Client: How does a small helical binder cover a long, oily protein surface that is interrupted by histidines and edged with charges? My target is the host-nuclease inhibitor protein Gam, and my design is an 83-residue minibinder.

Target sequence: MNAYYIQDRLEAQSWARHYQQIAREEKEAELADDMEKGLPQHLFESLCIDHLQRHGASKKAITRAFDDDVEFQERMAEHIRYMVETIAHHQVDIDSEA

Starting binder: MSSFIDLLETFVKIAIEDGDDDSEEDIIDLAKALLDSLIEIFEELAKKQLEKEGVSEKDKELYKKVARDKIEGLKKAPKKLLE

Predicted starting complex, target first:
Amino acid sequence: MNAYYIQDRLEAQSWARHYQQIAREEKEAELADDMEKGLPQHLFESLCIDHLQRHGASKKAITRAFDDDVEFQERMAEHIRYMVETIAHHQVDIDSEA
Amino acid sequence: MSSFIDLLETFVKIAIEDGDDDSEEDIIDLAKALLDSLIEIFEELAKKQLEKEGVSEKDKELYKKVARDKIEGLKKAPKKLLE
């Protein structure tokens, strides 16, 4: 019966998938770091300010958020990082399907 | 999408401190405004990643996957704010 051999193959496949996943995560992190270094921060601030103004946010609140409030600035950076990581993840997935 | 919700909550607190109207409708409008801006930022990031000459079928598939992930993020983010 092949049950014992099948168990050993499943364990080997599990370790191979584990190492492949680590390699993917390293490529994603490198790509995300590279994209973050090239971010057009002033463009993103302008886009966000334009949308907030069109929807009625006061200029005082917008100026305080982008110029003065450290917590808002940190949350914005966190979300931008999430977005570049999402793009990096999809780029690595596309590359691995080639 | 906790980062979007955290970002929105931080901005809403700033707006309330400055005396903006706190009605439920105004908060929903602010959430939509922030979401629309983040969608446009996300599109610029994806476009910049794929502005190289000789756009391949793989690059086109990246655009499609990025759009799907934006849609999934949008569906998750507004639910907390609409309760």

Consultant: It needs nonpolar side chains that fit the surface and polar ones that suit the edges. Here, binder Leu7 and Phe11 in helix 1 meet target Phe72, while binder Ile41, Phe42 and Leu45 in helix 2 gather around target Met83. All structures and binding outcomes here are computed, not measured. Each mutant is made from and compared with the template, the best design so far.

Client: What does L38V/E44G do?

Consultant: It gives a predicted loss. In helix 2, binder Leu38 rests against target His79, and Glu44 grazes target Leu47. The mutant has no reliable placement. Valine's shorter reach or glycine's tendency to loosen a helix could be responsible.

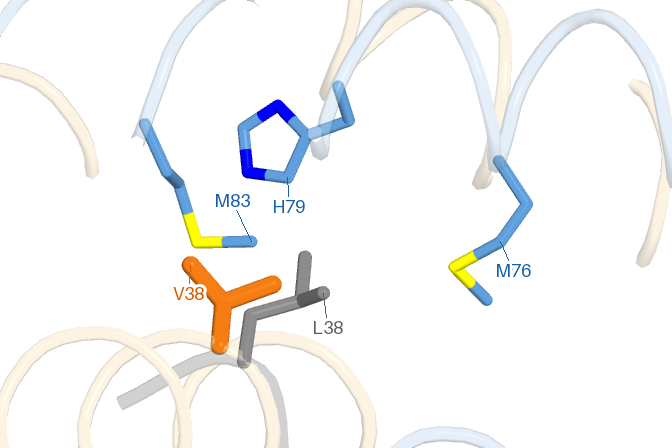
L38V near target Met76, His79 and Met83, with the old side chain gray, the new one orange and target residues blue. Each close-up shows one of several predicted models, with close polar atoms joined by dashes; the description keeps to bonds found in a majority of the models.

Client: And E17S/I41Q/L50S?

Consultant: Predicted binding is much weaker, with no trustworthy pose. Binder Glu17 forms a salt bridge with target Arg64, Ile41 lies against target Phe44 and Met83, and Leu50 only skims the target. Putting a polar amide in that oily patch may be costly, as may losing the bridge.

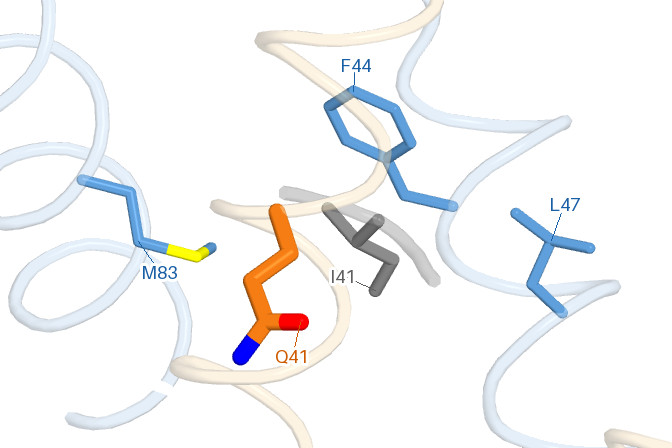
I41Q overlaid on the template's pose, with target Phe44, Leu47 and Met83.

Client: How about L45I/L50F?

Consultant: The prediction is essentially unchanged, so the template stays. Binder residue 45 keeps target Phe44 and Met83 while trading Val84 for Leu39 and Ile87. Binder Phe50 reaches target Ile87 and Gln91. These rearranged contacts bring no evident advantage.

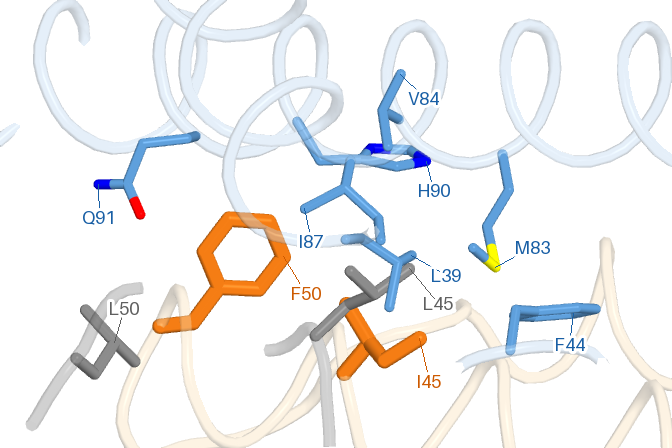
L45I/L50F among target Leu39, Phe44, Met83, Val84, Ile87 and Gln91.

Client: What happens with F11W/S37M?

Consultant: The calculation strongly disfavors it and cannot place it reliably. Binder Phe11 nestles among target Leu52, Ile62, Ala65 and Phe72, and Ser37 sits against target Cys48 and His51. Both replacements are larger, so crowding is plausible.

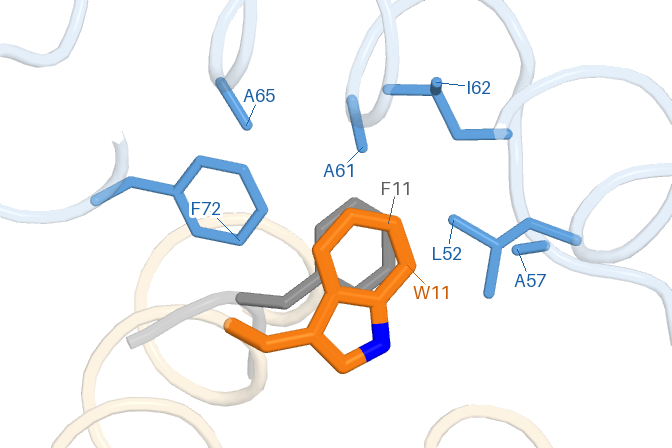
F11W with target Leu52, Ile62, Ala65 and Phe72.

Client: And T10A/D18E/E53Q?

Consultant: A predicted gain makes this the template. Binder Ala10 keeps target Phe72 but leaves Glu71. Binder Glu18 retains the salt bridge to target Arg64 and packs against Ala61 instead of hydrogen bonding to its backbone. Binder Gln53 now meets target Gln91, and Tyr63 picks up target Ile87 and Ile94. No single mutation can take the credit.

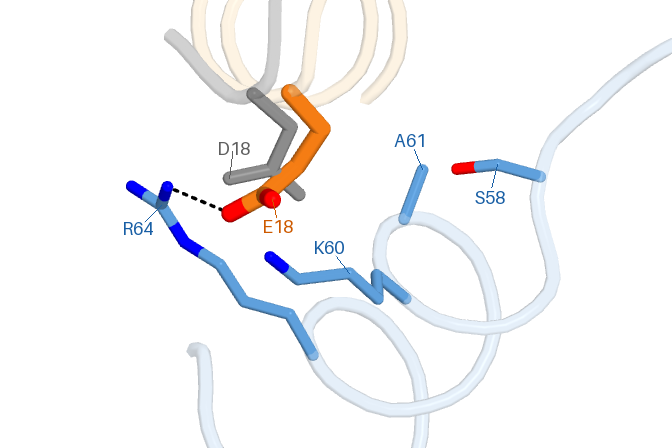
D18E beside target Lys60, Ala61 and Arg64.

Client: What about L7M/F11Y/D29G/L45M?

Consultant: The predicted loss is large, and the pose is uncertain. Binder Leu7 and Phe11 both touch target Phe72, while Leu45 meets target Leu39, Phe44 and Val84. Three nonpolar contacts change together, so a buried hydroxyl or more flexible chains might be to blame. Binder Asp29 has little contact to lose.

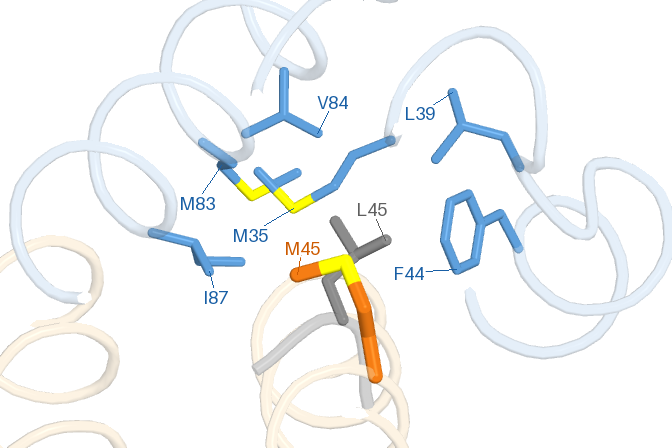
L45M overlaid on the template's pose, with target Leu39, Phe44 and Val84.

Client: How does S3K/I14L/A33N/K70L fare?

Consultant: It is heavily disfavored by the calculation, with no dependable placement. Binder Ile14 lies along target Ala61, Arg64, Ala65 and Asp69, and Ala33 fits against target His51, Leu52 and His55. Binder Ser3 and Lys70 make only glancing contact, so I suspect the altered shapes at 14 and 33.

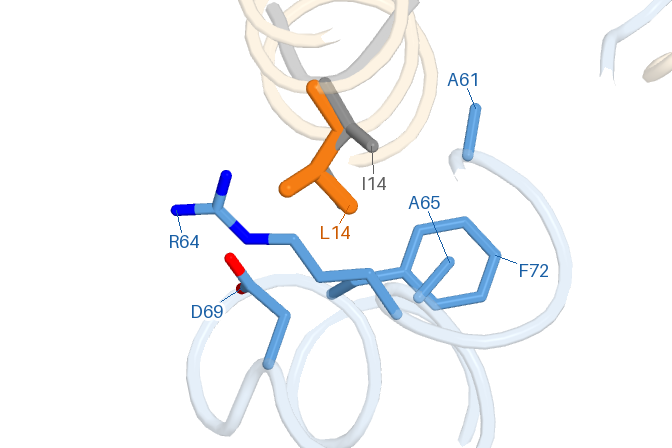
I14L against target Ala61, Arg64, Ala65 and Asp69.

Client: And L7Y/E17R?

Consultant: Predicted binding is far weaker, and no clear pose emerges. Tyrosine brings a hydroxyl to where binder Leu7 meets target Phe72, Arg75, Met76 and His79. Binder Arg17 replaces the partner of target Arg64 with a like charge. Either could hurt.

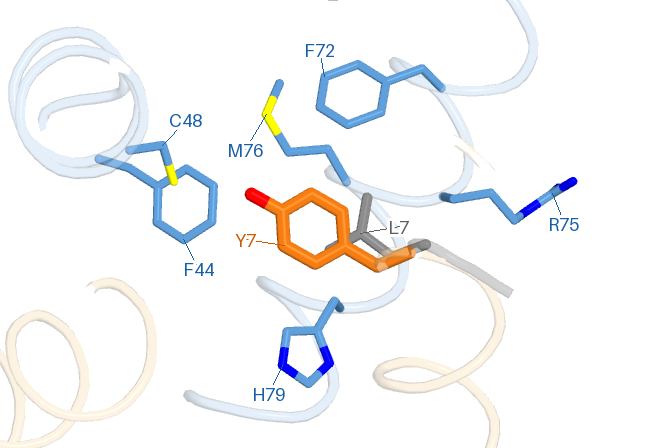
L7Y among target Phe72, Arg75, Met76 and His79.

Client: What does L62K/K70Y do?

Consultant: It is favored by the calculation and becomes the template. Both helix 3 positions start with little or no contact. Binder Lys62 now lies along target His90 and Ile94 and forms a salt bridge with Glu97. Binder Tyr70 packs against target Tyr82 and Met83 and hydrogen bonds to His79. Each offers a nonpolar body and a polar tip, which seems to suit this mixed surface.

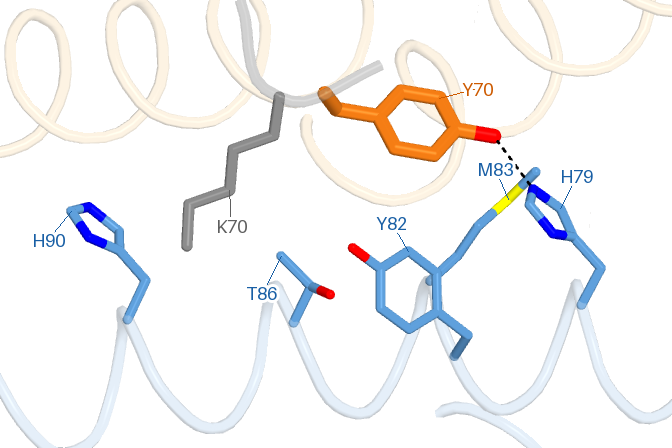
K70Y with target His79, Tyr82 and Met83.

Client: And D59K/Y63M?

Consultant: Predicted binding is stronger, so both are carried forward. In helix 3, binder residue 59 still touches target Ile94. Binder Met63 gives up tyrosine's hydrogen bonds and settles against target Ile87, Gln91 and Ile94, while binder Leu45 loses several contacts. Lysine may suit the target's acidic end, but the contacts do not clearly explain the gain.

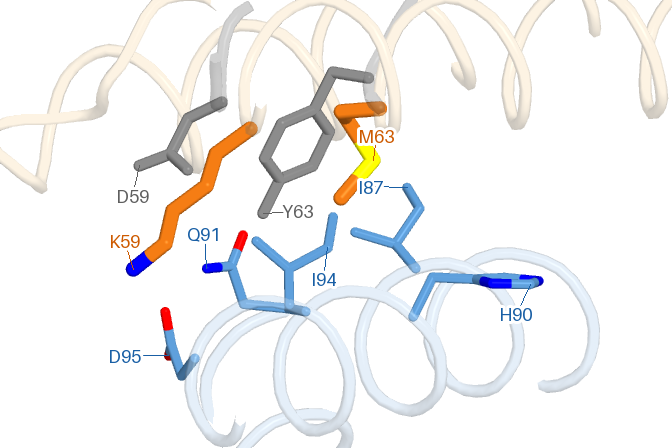
D59K/Y63M near target Ile87, Gln91, Ile94 and Asp95.

Client: How about S37Q/Y70K?

Consultant: That is a predicted loss. Binder Gln37 adds a hydrogen bond to target His51, but Lys70 only brushes the target, giving up tyrosine's packing and its bond to target His79. Binder Phe11 also loses contacts. Those losses apparently outweigh the new bond.

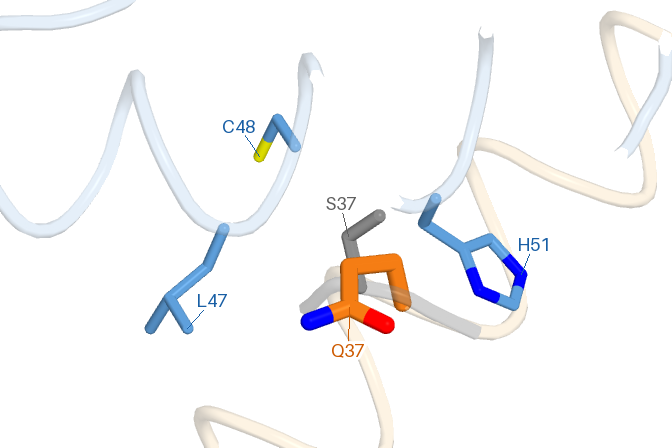
S37Q beside target Leu47, Cys48 and His51.

Client: What happens with L7F/I41T?

Consultant: The calculation finds little difference, and the template is kept. Binder Phe7 holds leucine's partners and adds target Phe44. Binder Thr41 keeps target Phe44 and Met83, trading Leu47 for Leu43. Preserved packing may be why the pair is tolerated.

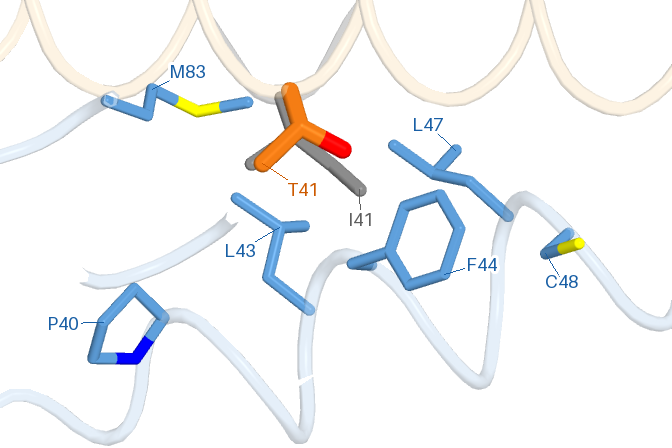
I41T with target Leu43, Phe44, Leu47 and Met83.

Client: And L7E/E18S?

Consultant: A large predicted loss follows, without a credible pose. Replacing binder Leu7 would put a charge against target Phe72 and Met76, where shedding its water is probably expensive. Binder Ser18 also cannot reproduce glutamate's salt bridge to target Arg64.

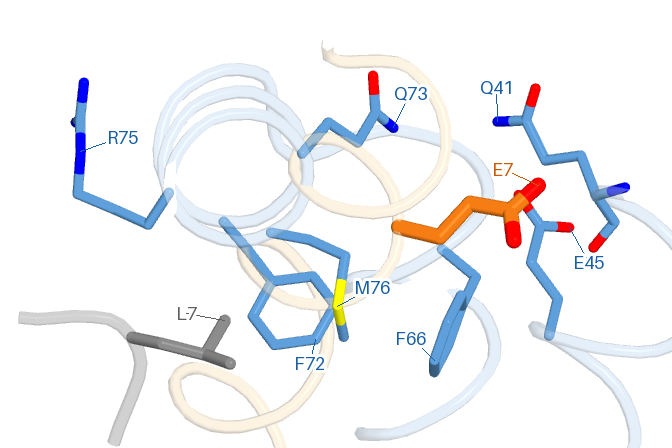
L7E overlaid on the template's pose, with target Phe72, Arg75 and Met76.

Client: What about E17D/D29G?

Consultant: Predicted binding is about level, so neither is adopted. Binder Asp17 still pairs with target Arg64 despite being shorter, and binder residue 29 remains at the fringe of target His55. The charge pair survives, which may explain the tolerance.

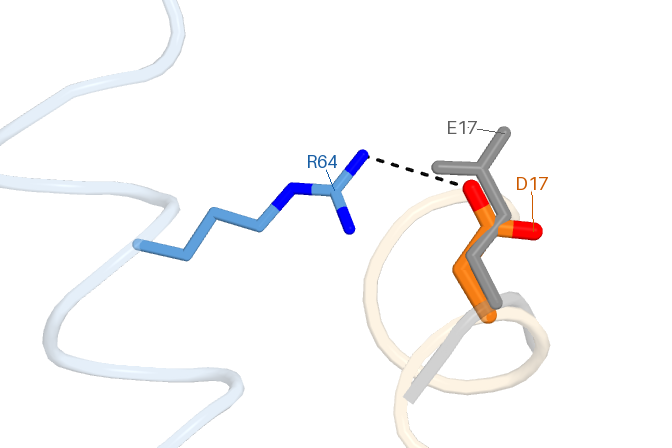
E17D beside target Arg64.

Client: How does D29S/M63I fare?

Consultant: It is disfavored by the calculation. Binder residue 29 stays marginal, while Ile63 keeps target Ile94 but loses Ile87 and Gln91. Since glycine at 29 is tolerated in the previous mutant, isoleucine's shorter, branched shape is the likelier cause.

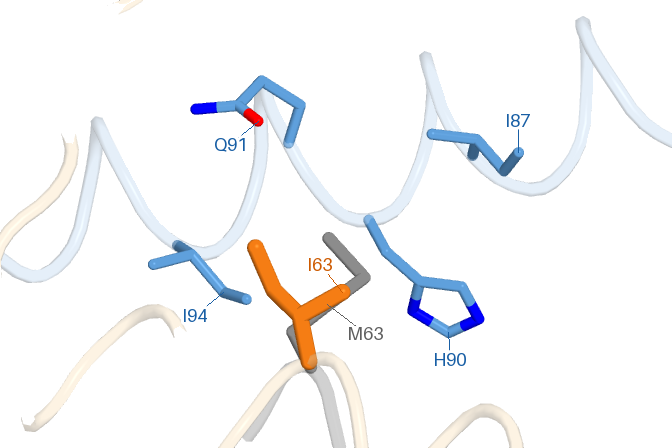
M63I with target Ile87, Gln91 and Ile94.

Client: And A33L/S37A/Q49K/K59N?

Consultant: Predicted binding weakens sharply. Binder Leu33, though larger than alanine, loses target His51 and Leu52, and binder Ala37 loses target Cys48. Binder Asp20 also lets go of target Ser58. Binder Lys49 adds contacts and Asn59 keeps target Ile94, so the trouble may be leucine pushing helix 2 away.

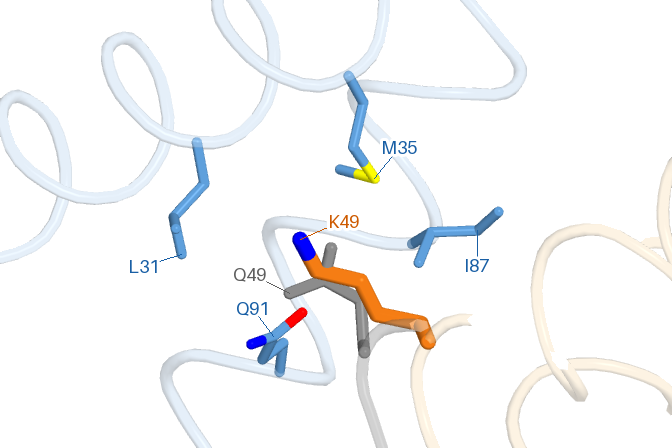
Q49K among target Leu31, Met35, Ile87 and Gln91.

Client: What does S3Y/F11Y/E17R/F42V do?

Consultant: It brings a large predicted loss. Binder Tyr3 lacks serine's hydrogen bond to target His79. Binder Tyr11 loses target Ala57, Ala61 and Ile62, and binder Val42 loses target Thr86 and Ile87. Binder Arg17 finds a salt bridge with target Asp69 but sits beside the positive Arg64. Any of these could contribute.

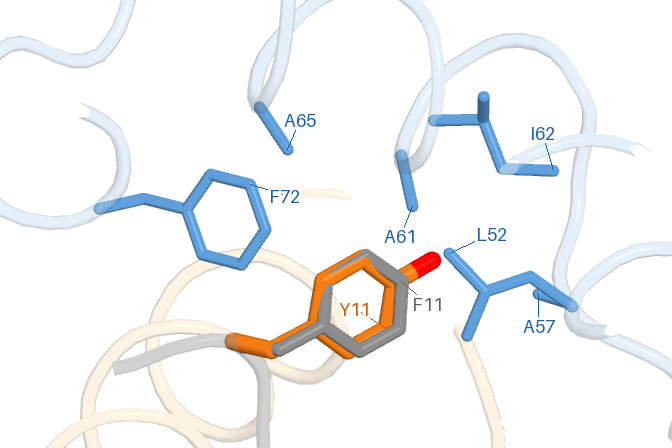
F11Y with target Leu52, Ala57, Ala61, Ile62, Ala65 and Phe72.

Client: And D6S/E18Q/D36L/V55Y?

Consultant: The calculation favors it, and it becomes the template. Binder Tyr55, in a loop, reaches target Ile94 and hydrogen bonds to Asp95, where valine has no lasting contact. Binder Leu36 keeps target His51, and binder Ser6 largely withdraws from target Arg75. Binder Gln18 still meets target Lys60 and Ala61, but both salt bridges to target Arg64 disappear. The loop contact may compensate, though it is not tested alone.

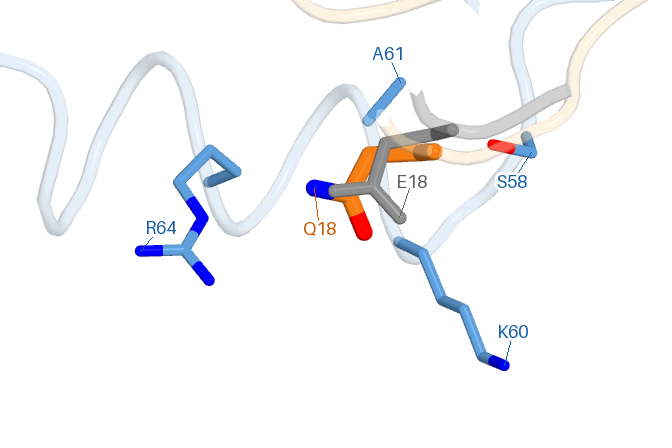
E18Q near target Lys60, Ala61 and Arg64.

Client: Which design comes out best overall?

Consultant: This latest template, whose predicted binding is far stronger than the starting design's. It carries D6S/T10A/D18Q/D36L/E53Q/V55Y/D59K/L62K/Y63M/K70Y, and its modelled interface is confident.

Final binder: MSSFISLLEAFVKIAIEQGDDDSEEDIIDLAKALLLSLIEIFEELAKKQLEKQGYSEKKKEKMKKVARDYIEGLKKAPKKLLE

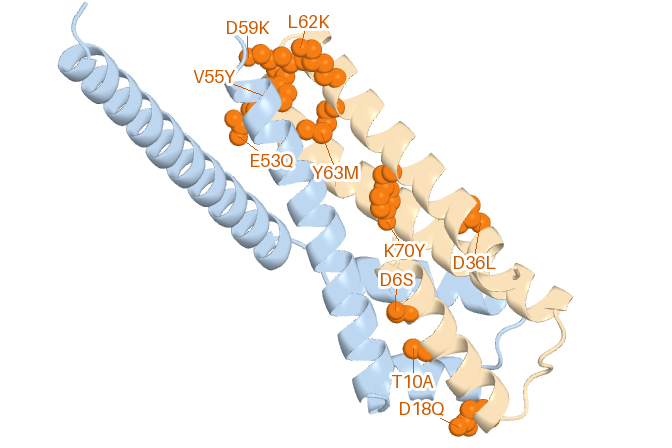
The final complex, with the target pale blue, the binder pale orange and side chains that differ from the start as orange spheres.

Client: So what does this target want from a binder?

Consultant: The predictions favor a preserved nonpolar core with added contacts from helix 3 and the preceding loop. On the binder, that means leucine or phenylalanine at 7, Phe11 and Ile14 around target Phe72, and Phe42 against target Met83 and Ile87. Small binder residues at 33 and 37 suit the target stretch from Cys48 to His55. The favored additions are binder Tyr70 by target His79 and Tyr82, and binder Tyr55, Lys62 and Met63 around target Ile94, with polar tips for target Asp95 and Glu97. Salt bridges to target Arg64 appear dispensable in the final setting.

The predictions disfavor mutants with a charge or hydroxyl at binder position 7, tyrosine or tryptophan at 11, arginine at 17, extra bulk at 33 or 37, or isoleucine at 63. Because the mutations come in groups, each of these preferences is an inference.